# An antibody against a NifU domain, mutation by mutation

Let us begin with the surface the antibody covers. It is mostly helical, with nonpolar side chains lying among acidic and basic ones, and loops add a glycine and two cysteines. It belongs to our target, a bacterial NIF system FeS cluster assembly NifU C-terminal domain-containing protein.

Here is the target sequence: MSEAEKMIRVIIDTEIKPALAMDGGDIEFIKFEEGKVFVRLQGACKGCPGARMTLKMGVERRLREKIPEVTEVVAVA

The binder is an antibody Fv, with heavy (HC) and light (LC) variable domains, and it starts as: VH: EVQLVESGGGLVQPGGSLRLSCAASGFTFSGTKMNWVRQAPGKGLEWVSWINYDGSRIYYADSVKGRFTISRDNAKNSLSLQMNSLRDEDTAVYYCARAQRWLLNYSMDVWGQGTTVTVSS VL: DIQMTQSPSSVSASVGDRVTITCRASQGISSFLAWYQQKPGKAPKFLIYAADRLESGVPSRFSGSGSGTDFTLTISSLQPEDFATYYCLQVFQFPFTFGGGTKVEIK

Every structure and effect on binding that follows is a computed estimate, and none is a measurement. Numbering runs sequentially along each chain, without an antibody numbering scheme. Binder residues carry HC or LC, and all others are the target's.

At the start, HC Lys33, HC Trp50, HC Arg57 and HC Tyr106 gather around the target's Asp23. HC Trp102 and HC Leu104 rest on the helices, while light chain phenylalanines meet Ala19 and Met22. Each trial mutates the best design so far, which we call the reference.

## Trial 1: HC K33Y and HC Y106I

If HC K33Y and HC Y106I are tested together, they should come out about level with the reference. HC Lys33 gives up its salt bridge to Asp23, although the tyrosine still touches that residue. HC Ile106 keeps only Met22, losing the hydrogen bonds to Asp23 and the Ala19 backbone. Meanwhile HC Arg101 forms its own salt bridge with Asp23, which may compensate. We keep the starting design.

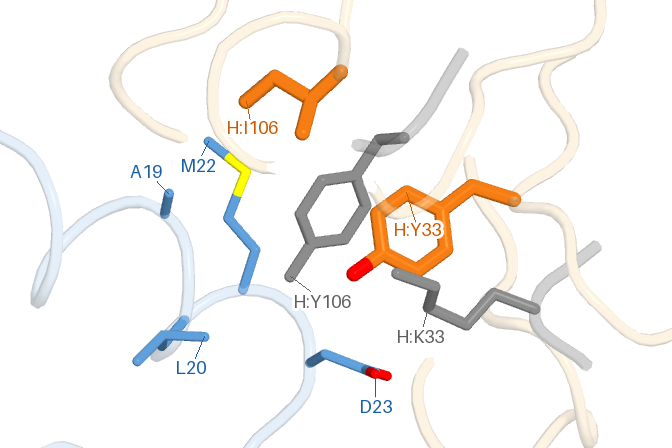
HC K33Y and HC Y106I near Ala19, Met22 and Asp23, with old side chains gray, new ones orange and target residues blue. These views use one predicted model apiece and draw its polar contacts as dashes; the description keeps to bonds found in a majority of the models.

## Trial 2: LC S30D and LC F92S

For LC S30D with LC F92S, the predicted outcome is a loss of affinity. In the reference, LC Ser30 grazes Glu15, and LC Phe92 brushes Thr14 and Met22. The mutant cannot be placed reliably, so we have no new contacts to read. An aspartate near Glu15 might be repelled, but that is a guess. Neither mutation stays.

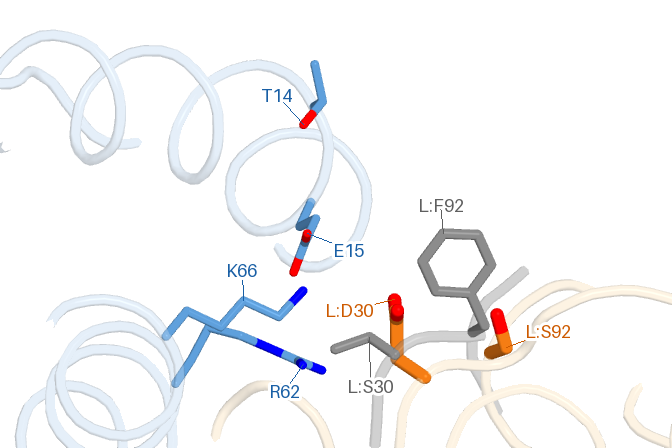
LC S30D and LC F92S, with Thr14, Glu15, Arg62 and Lys66.

## Trial 3: LC S30F and LC S31D

Swap in LC S30F and LC S31D, and we expect a stronger binder. Both serines hardly reach the target. Now LC Phe30 lies against Thr14 and Glu15, and LC Asp31 makes a salt bridge with Arg62. The aspartate also comes close to Glu15 and Glu65, but the added packing and charge pairing apparently outweigh any repulsion. We cannot divide the credit, and both mutations enter the new reference.

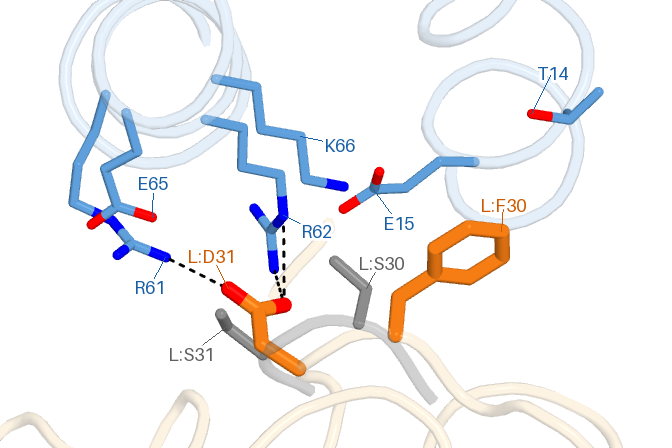
LC S30F and LC S31D, with Thr14, Glu15, Arg62 and Glu65.

## Trial 4: HC S30Y and LC F30Y

With HC S30Y and LC F30Y, the modelled complex seems about as tightly bound. HC Tyr30 reaches Pro49, where the serine has no lasting contact. LC Tyr30 covers Thr14 and Glu15 as phenylalanine does, suggesting that either ring serves, and LC Asp31 is no longer close to Glu65. None of this brings a clear benefit, so the reference stands.

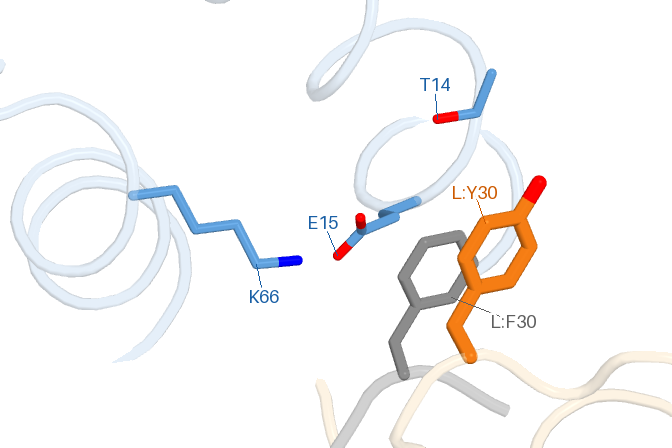
LC F30Y, with Thr14, Glu15 and Lys66.

## Trial 5: HC L103N and LC F96M

The mutant carrying HC L103N and LC F96M is predicted to be affinity-reducing. HC Leu103 nestles against Leu20, Cys45 and Thr54, and its backbone hydrogen-bonds to Thr54. The polar asparagine merely skims Arg61, while LC Met96 loses the phenylalanine's hold on Met22. The pose shifts too, taking HC Trp102 off Met53 and Met57. Lost nonpolar packing at either site could be responsible, and we drop both mutations.

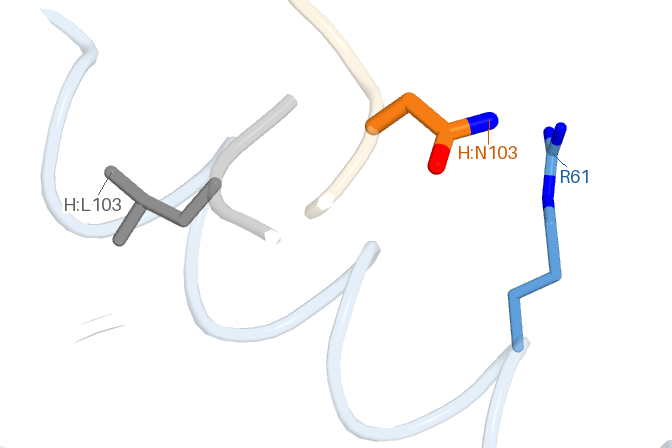
HC L103N near Arg61, with the old binder laid onto the new pose.

## Trial 6: HC L104Y and LC F94Y

If we test HC L104Y with LC F94Y, the pair should fall behind the reference. HC Leu104 sits among Ile16, Ala19, Leu20 and Gly58. Tyrosine keeps Gly58 and hydrogen-bonds to Arg62, but leaves the rest of that hydrophobic patch. LC Tyr94 still meets Met22, so the heavy chain change is the likelier cause. Neither is kept.

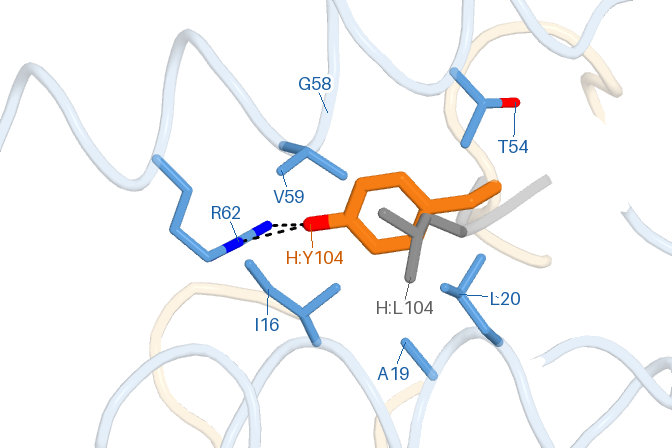
HC L104Y, with Ile16, Ala19, Leu20, Gly58 and Arg62.

## Trial 7: HC L104K

For HC L104K alone, the prediction is lower affinity. Lysine holds none of the leucine's contacts, and HC Trp102 slides from Met53 and Met57 to Leu55, Gly58 and Val59. Presumably it costs too much to strip water from a charge and bury it in this nonpolar patch. The leucine stays.

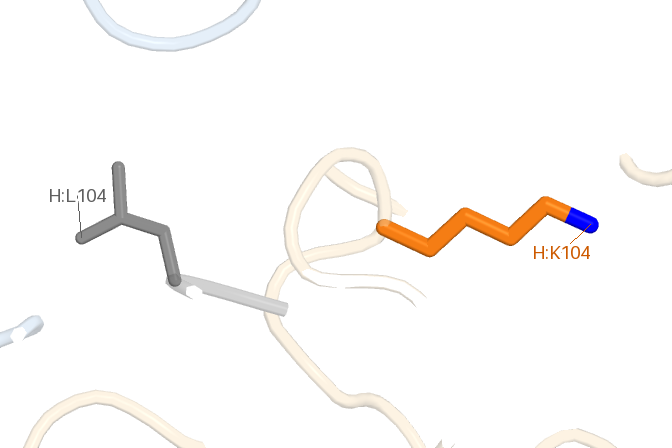
HC L104K, with the old binder laid onto the new pose and no target residue near enough to draw.

## Trial 8: LC F32E and LC Y49H

Put in LC F32E and LC Y49H, and the binder ends up far weaker in the prediction. LC Phe32 normally spreads across Glu15, Ala19 and Arg62, whereas LC Tyr49, in the framework, only just reaches Met57. No trustworthy structure emerges for the mutant. Trading a ring for another acid beside Glu15 is a plausible problem, though we cannot isolate it. We discard both.

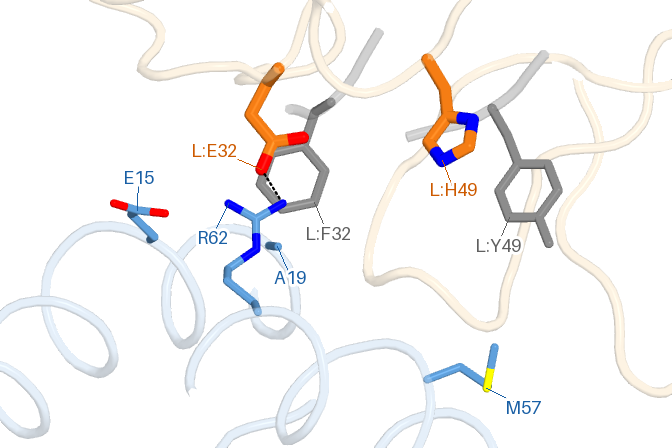
LC F32E and LC Y49H, with Glu15, Ala19, Met57 and Arg62.

## Trial 9: HC R57H

With HC R57H, the computed complex looks about as tight as before. Histidine lies against Asp23 and Gly24 just as arginine does, and HC Tyr53 picks up a hydrogen bond to the Ala44 backbone. Covering this spot may therefore matter more than carrying a full positive charge. The reference keeps its arginine.

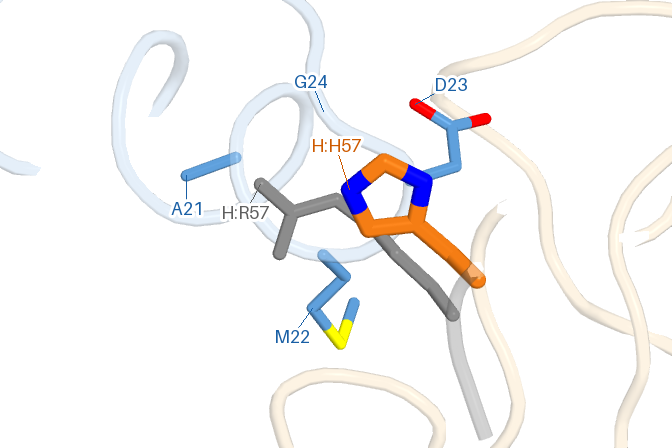
HC R57H, with Ala21, Met22, Asp23 and Gly24.

## Trial 10: HC Y106F

The prediction classes HC Y106F as affinity-neutral. Removing the hydroxyl removes the hydrogen bonds to Asp23 and the Ala19 backbone, but the ring stays on Met22 and Asp23. Those bonds may be worth little over bonds to water, or a new one from HC Arg57 to the Ala21 backbone may offset them. We retain the tyrosine.

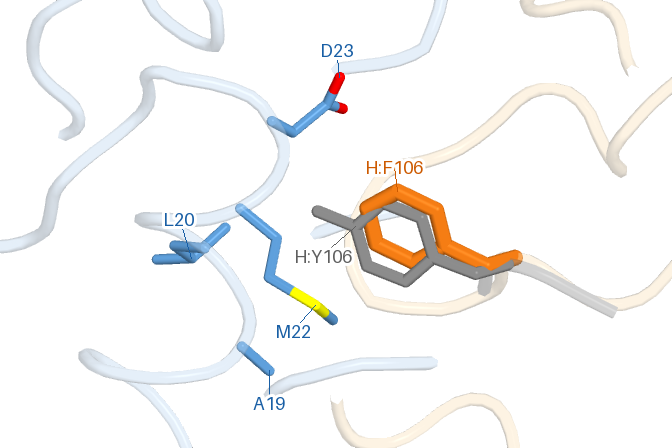
HC Y106F, with Ala19, Leu20, Met22 and Asp23.

## Trial 11: HC R57G and LC V91I

Tested together, HC R57G and LC V91I should trail the reference. Glycine has no side chain to replace the arginine's contact with Asp23 and Gly24. LC Ile91, like the valine, scarcely meets Met22. The uncovered surface is the more visible explanation, although the bulkier isoleucine could contribute. Neither goes forward.

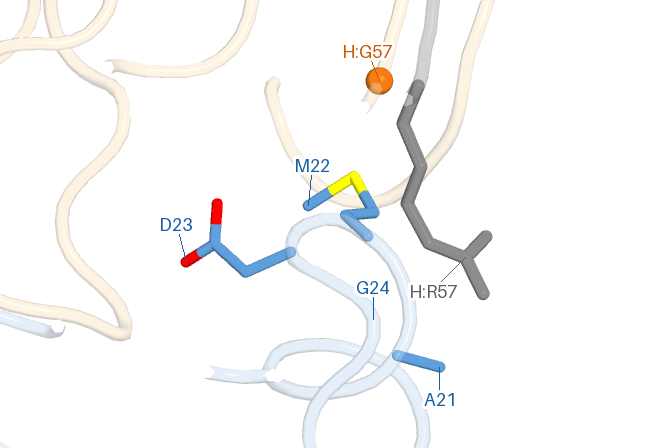
HC R57G, with Ala21, Met22, Asp23 and Gly24.

## Trial 12: HC R57N and LC F30M

For HC R57N with LC F30M, the predicted outcome is a large loss of affinity. HC Asn57 keeps Asp23 and hydrogen-bonds to the Met22 backbone, but lets go of Gly24. LC Met30 keeps Glu15 but loses Thr14, and LC Arg53 comes off Arg61. Since HC Trp50 and HC Asn52 gain contacts, these changes do not fully explain so steep a fall. The reference is unchanged.

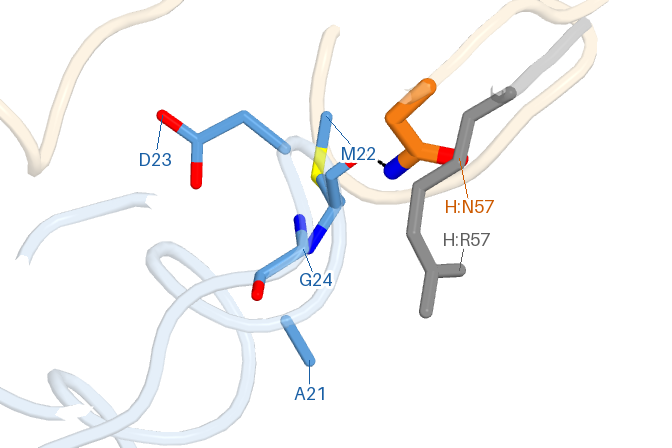
HC R57N, with Ala21, Met22, Asp23 and Gly24.

## Trial 13: HC L104T

Swap in HC L104T, and the antibody is expected to bind much like the reference. Threonine holds Ala19 and Leu20 while giving up Ile16 and Gly58. It appears that a compact, uncharged side chain can do the job without covering the whole patch. With nothing gained, we stay with leucine.

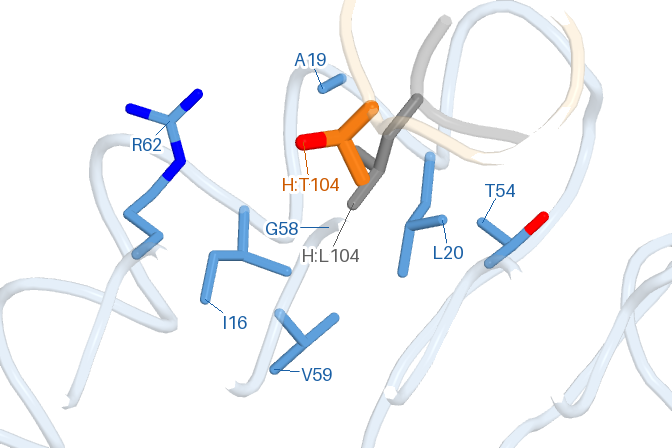
HC L104T, with Ile16, Ala19, Leu20 and Gly58.

## Trial 14: LC F92R

With LC F92R, the modelled complex seems more tightly bound. Phenylalanine makes only glancing contact with Thr14 and Met22, and arginine adds an equally faint touch on Pro18. The contacts do not explain the gain. Perhaps a flexible, charged side chain suits this edge of the interface better than a poorly buried ring. LC Arg92 joins the reference.

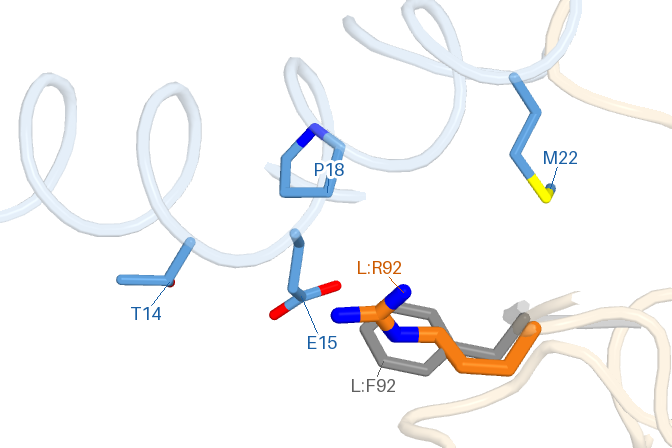
LC F92R, with Thr14, Glu15, Pro18 and Met22.

## Trial 15: HC L104F and LC V91A

The mutant with HC L104F and LC V91A is computed to be strongly affinity-reducing. Compared with leucine, HC Phe104 gains Val59 and Arg62 but loses Ala19 and Thr54, and its neighbour HC Leu103 stops resting on Thr54 too. LC Ala91 loses the valine's slight contact with Met22. The ring may push the loop out of place, though the alanine could share the blame. We keep neither.

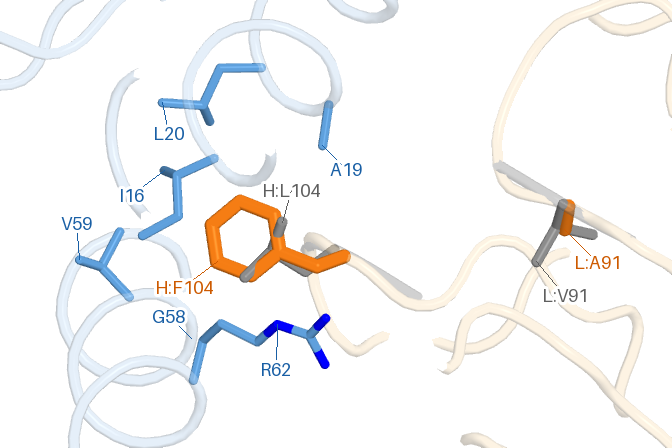
HC L104F and LC V91A near Ile16, Leu20, Val59 and Arg62, with the old binder laid onto the new pose.

## Trial 16: HC Y106T and LC R92A

If HC Y106T and LC R92A are tested, they should come out behind the reference. HC Thr106 loses the tyrosine's grip on Ala19, Met22 and Asp23, and LC Ala92 no longer reaches Thr14 or Pro18. Recall that isoleucine and phenylalanine at HC 106 both keep Met22, so that contact may be the useful one. But we also remove a favorable arginine, which confounds the comparison. Both mutations are set aside.

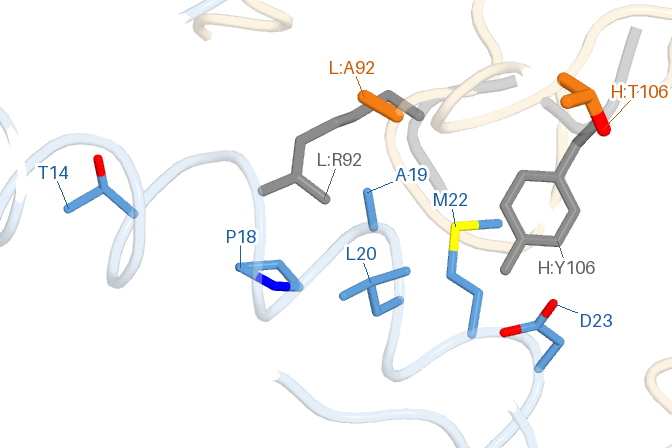
HC Y106T and LC R92A, with Thr14, Pro18, Ala19, Met22 and Asp23.

## Trial 17: HC Y53N and HC W102E

For HC Y53N with HC W102E, the predicted outcome is a gain of affinity. HC Asn53 gives up the tyrosine's packing and hydrogen bond at Ala44. HC Glu102 loses the tryptophan's contact with Met57, but stays against Met53 and Thr54 and adds a hydrogen bond to Thr54. Elsewhere, LC Arg92 now bonds to the Thr14 backbone. Shedding bulky rings may let the antibody settle better, though neither mutation is tested alone. Both are carried forward.

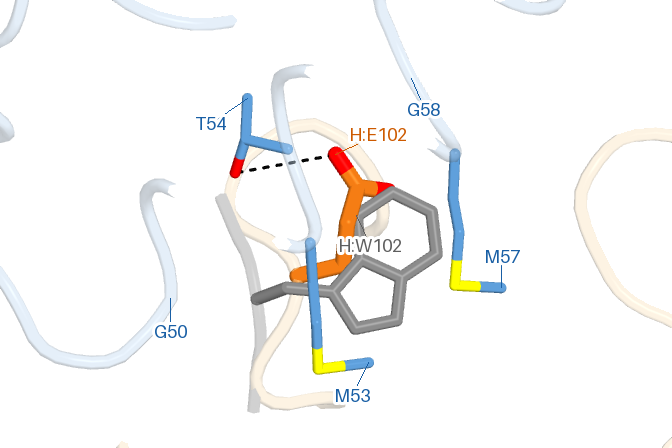
HC W102E, with Gly50, Met53, Thr54 and Met57.

## What this target wants from a binder

The best design is that of trial 17, combining HC Y53N and HC W102E with LC S30F, LC S31D and LC F92R. It is predicted to bind far better than the start, and its interface is modelled with confidence.

Here is its sequence: VH: EVQLVESGGGLVQPGGSLRLSCAASGFTFSGTKMNWVRQAPGKGLEWVSWINNDGSRIYYADSVKGRFTISRDNAKNSLSLQMNSLRDEDTAVYYCARAQRELLNYSMDVWGQGTTVTVSS VL: DIQMTQSPSSVSASVGDRVTITCRASQGIFDFLAWYQQKPGKAPKFLIYAADRLESGVPSRFSGSGSGTDFTLTISSLQPEDFATYYCLQVRQFPFTFGGGTKVEIK

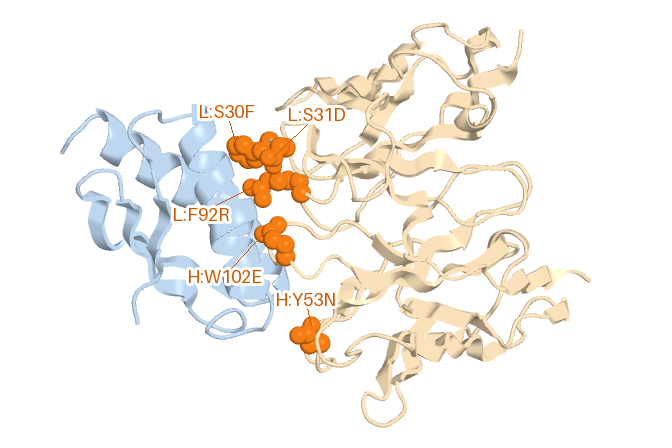
The whole final complex, with the target pale blue, the binder pale orange and side chains that differ from the start as orange spheres.

So what should we take away? At the centre, the predictions favor leucine at HC 103, against Cys45, Cys48 and Thr54, and a modest, uncharged residue at HC 104, where leucine or threonine covers Ala19 and Leu20. Beside them, HC 102 can be polar, with glutamate favored in combination with HC Asn53.

Around Met22, Asp23 and Gly24, the predictions favor keeping the surface covered, with arginine or histidine at HC 57 and a sizeable, largely nonpolar side chain at HC 106. HC Trp50 and LC Phe94 complete the cover, and HC Lys33 pairs with Asp23. Along the light chain, the preferred arrangement has aromatic rings at LC 30 and LC 32, an aspartate at LC 31 facing Arg62, and arginine at LC 92 near Thr14.

The predictions argue against lysine at HC 104. Less certainly, because these mutations come in pairs, they also discourage rings at HC 104, asparagine at HC 103, acids at LC 30 or LC 32, and replacements at HC 57 or HC 106 that let go of Gly24 or Met22.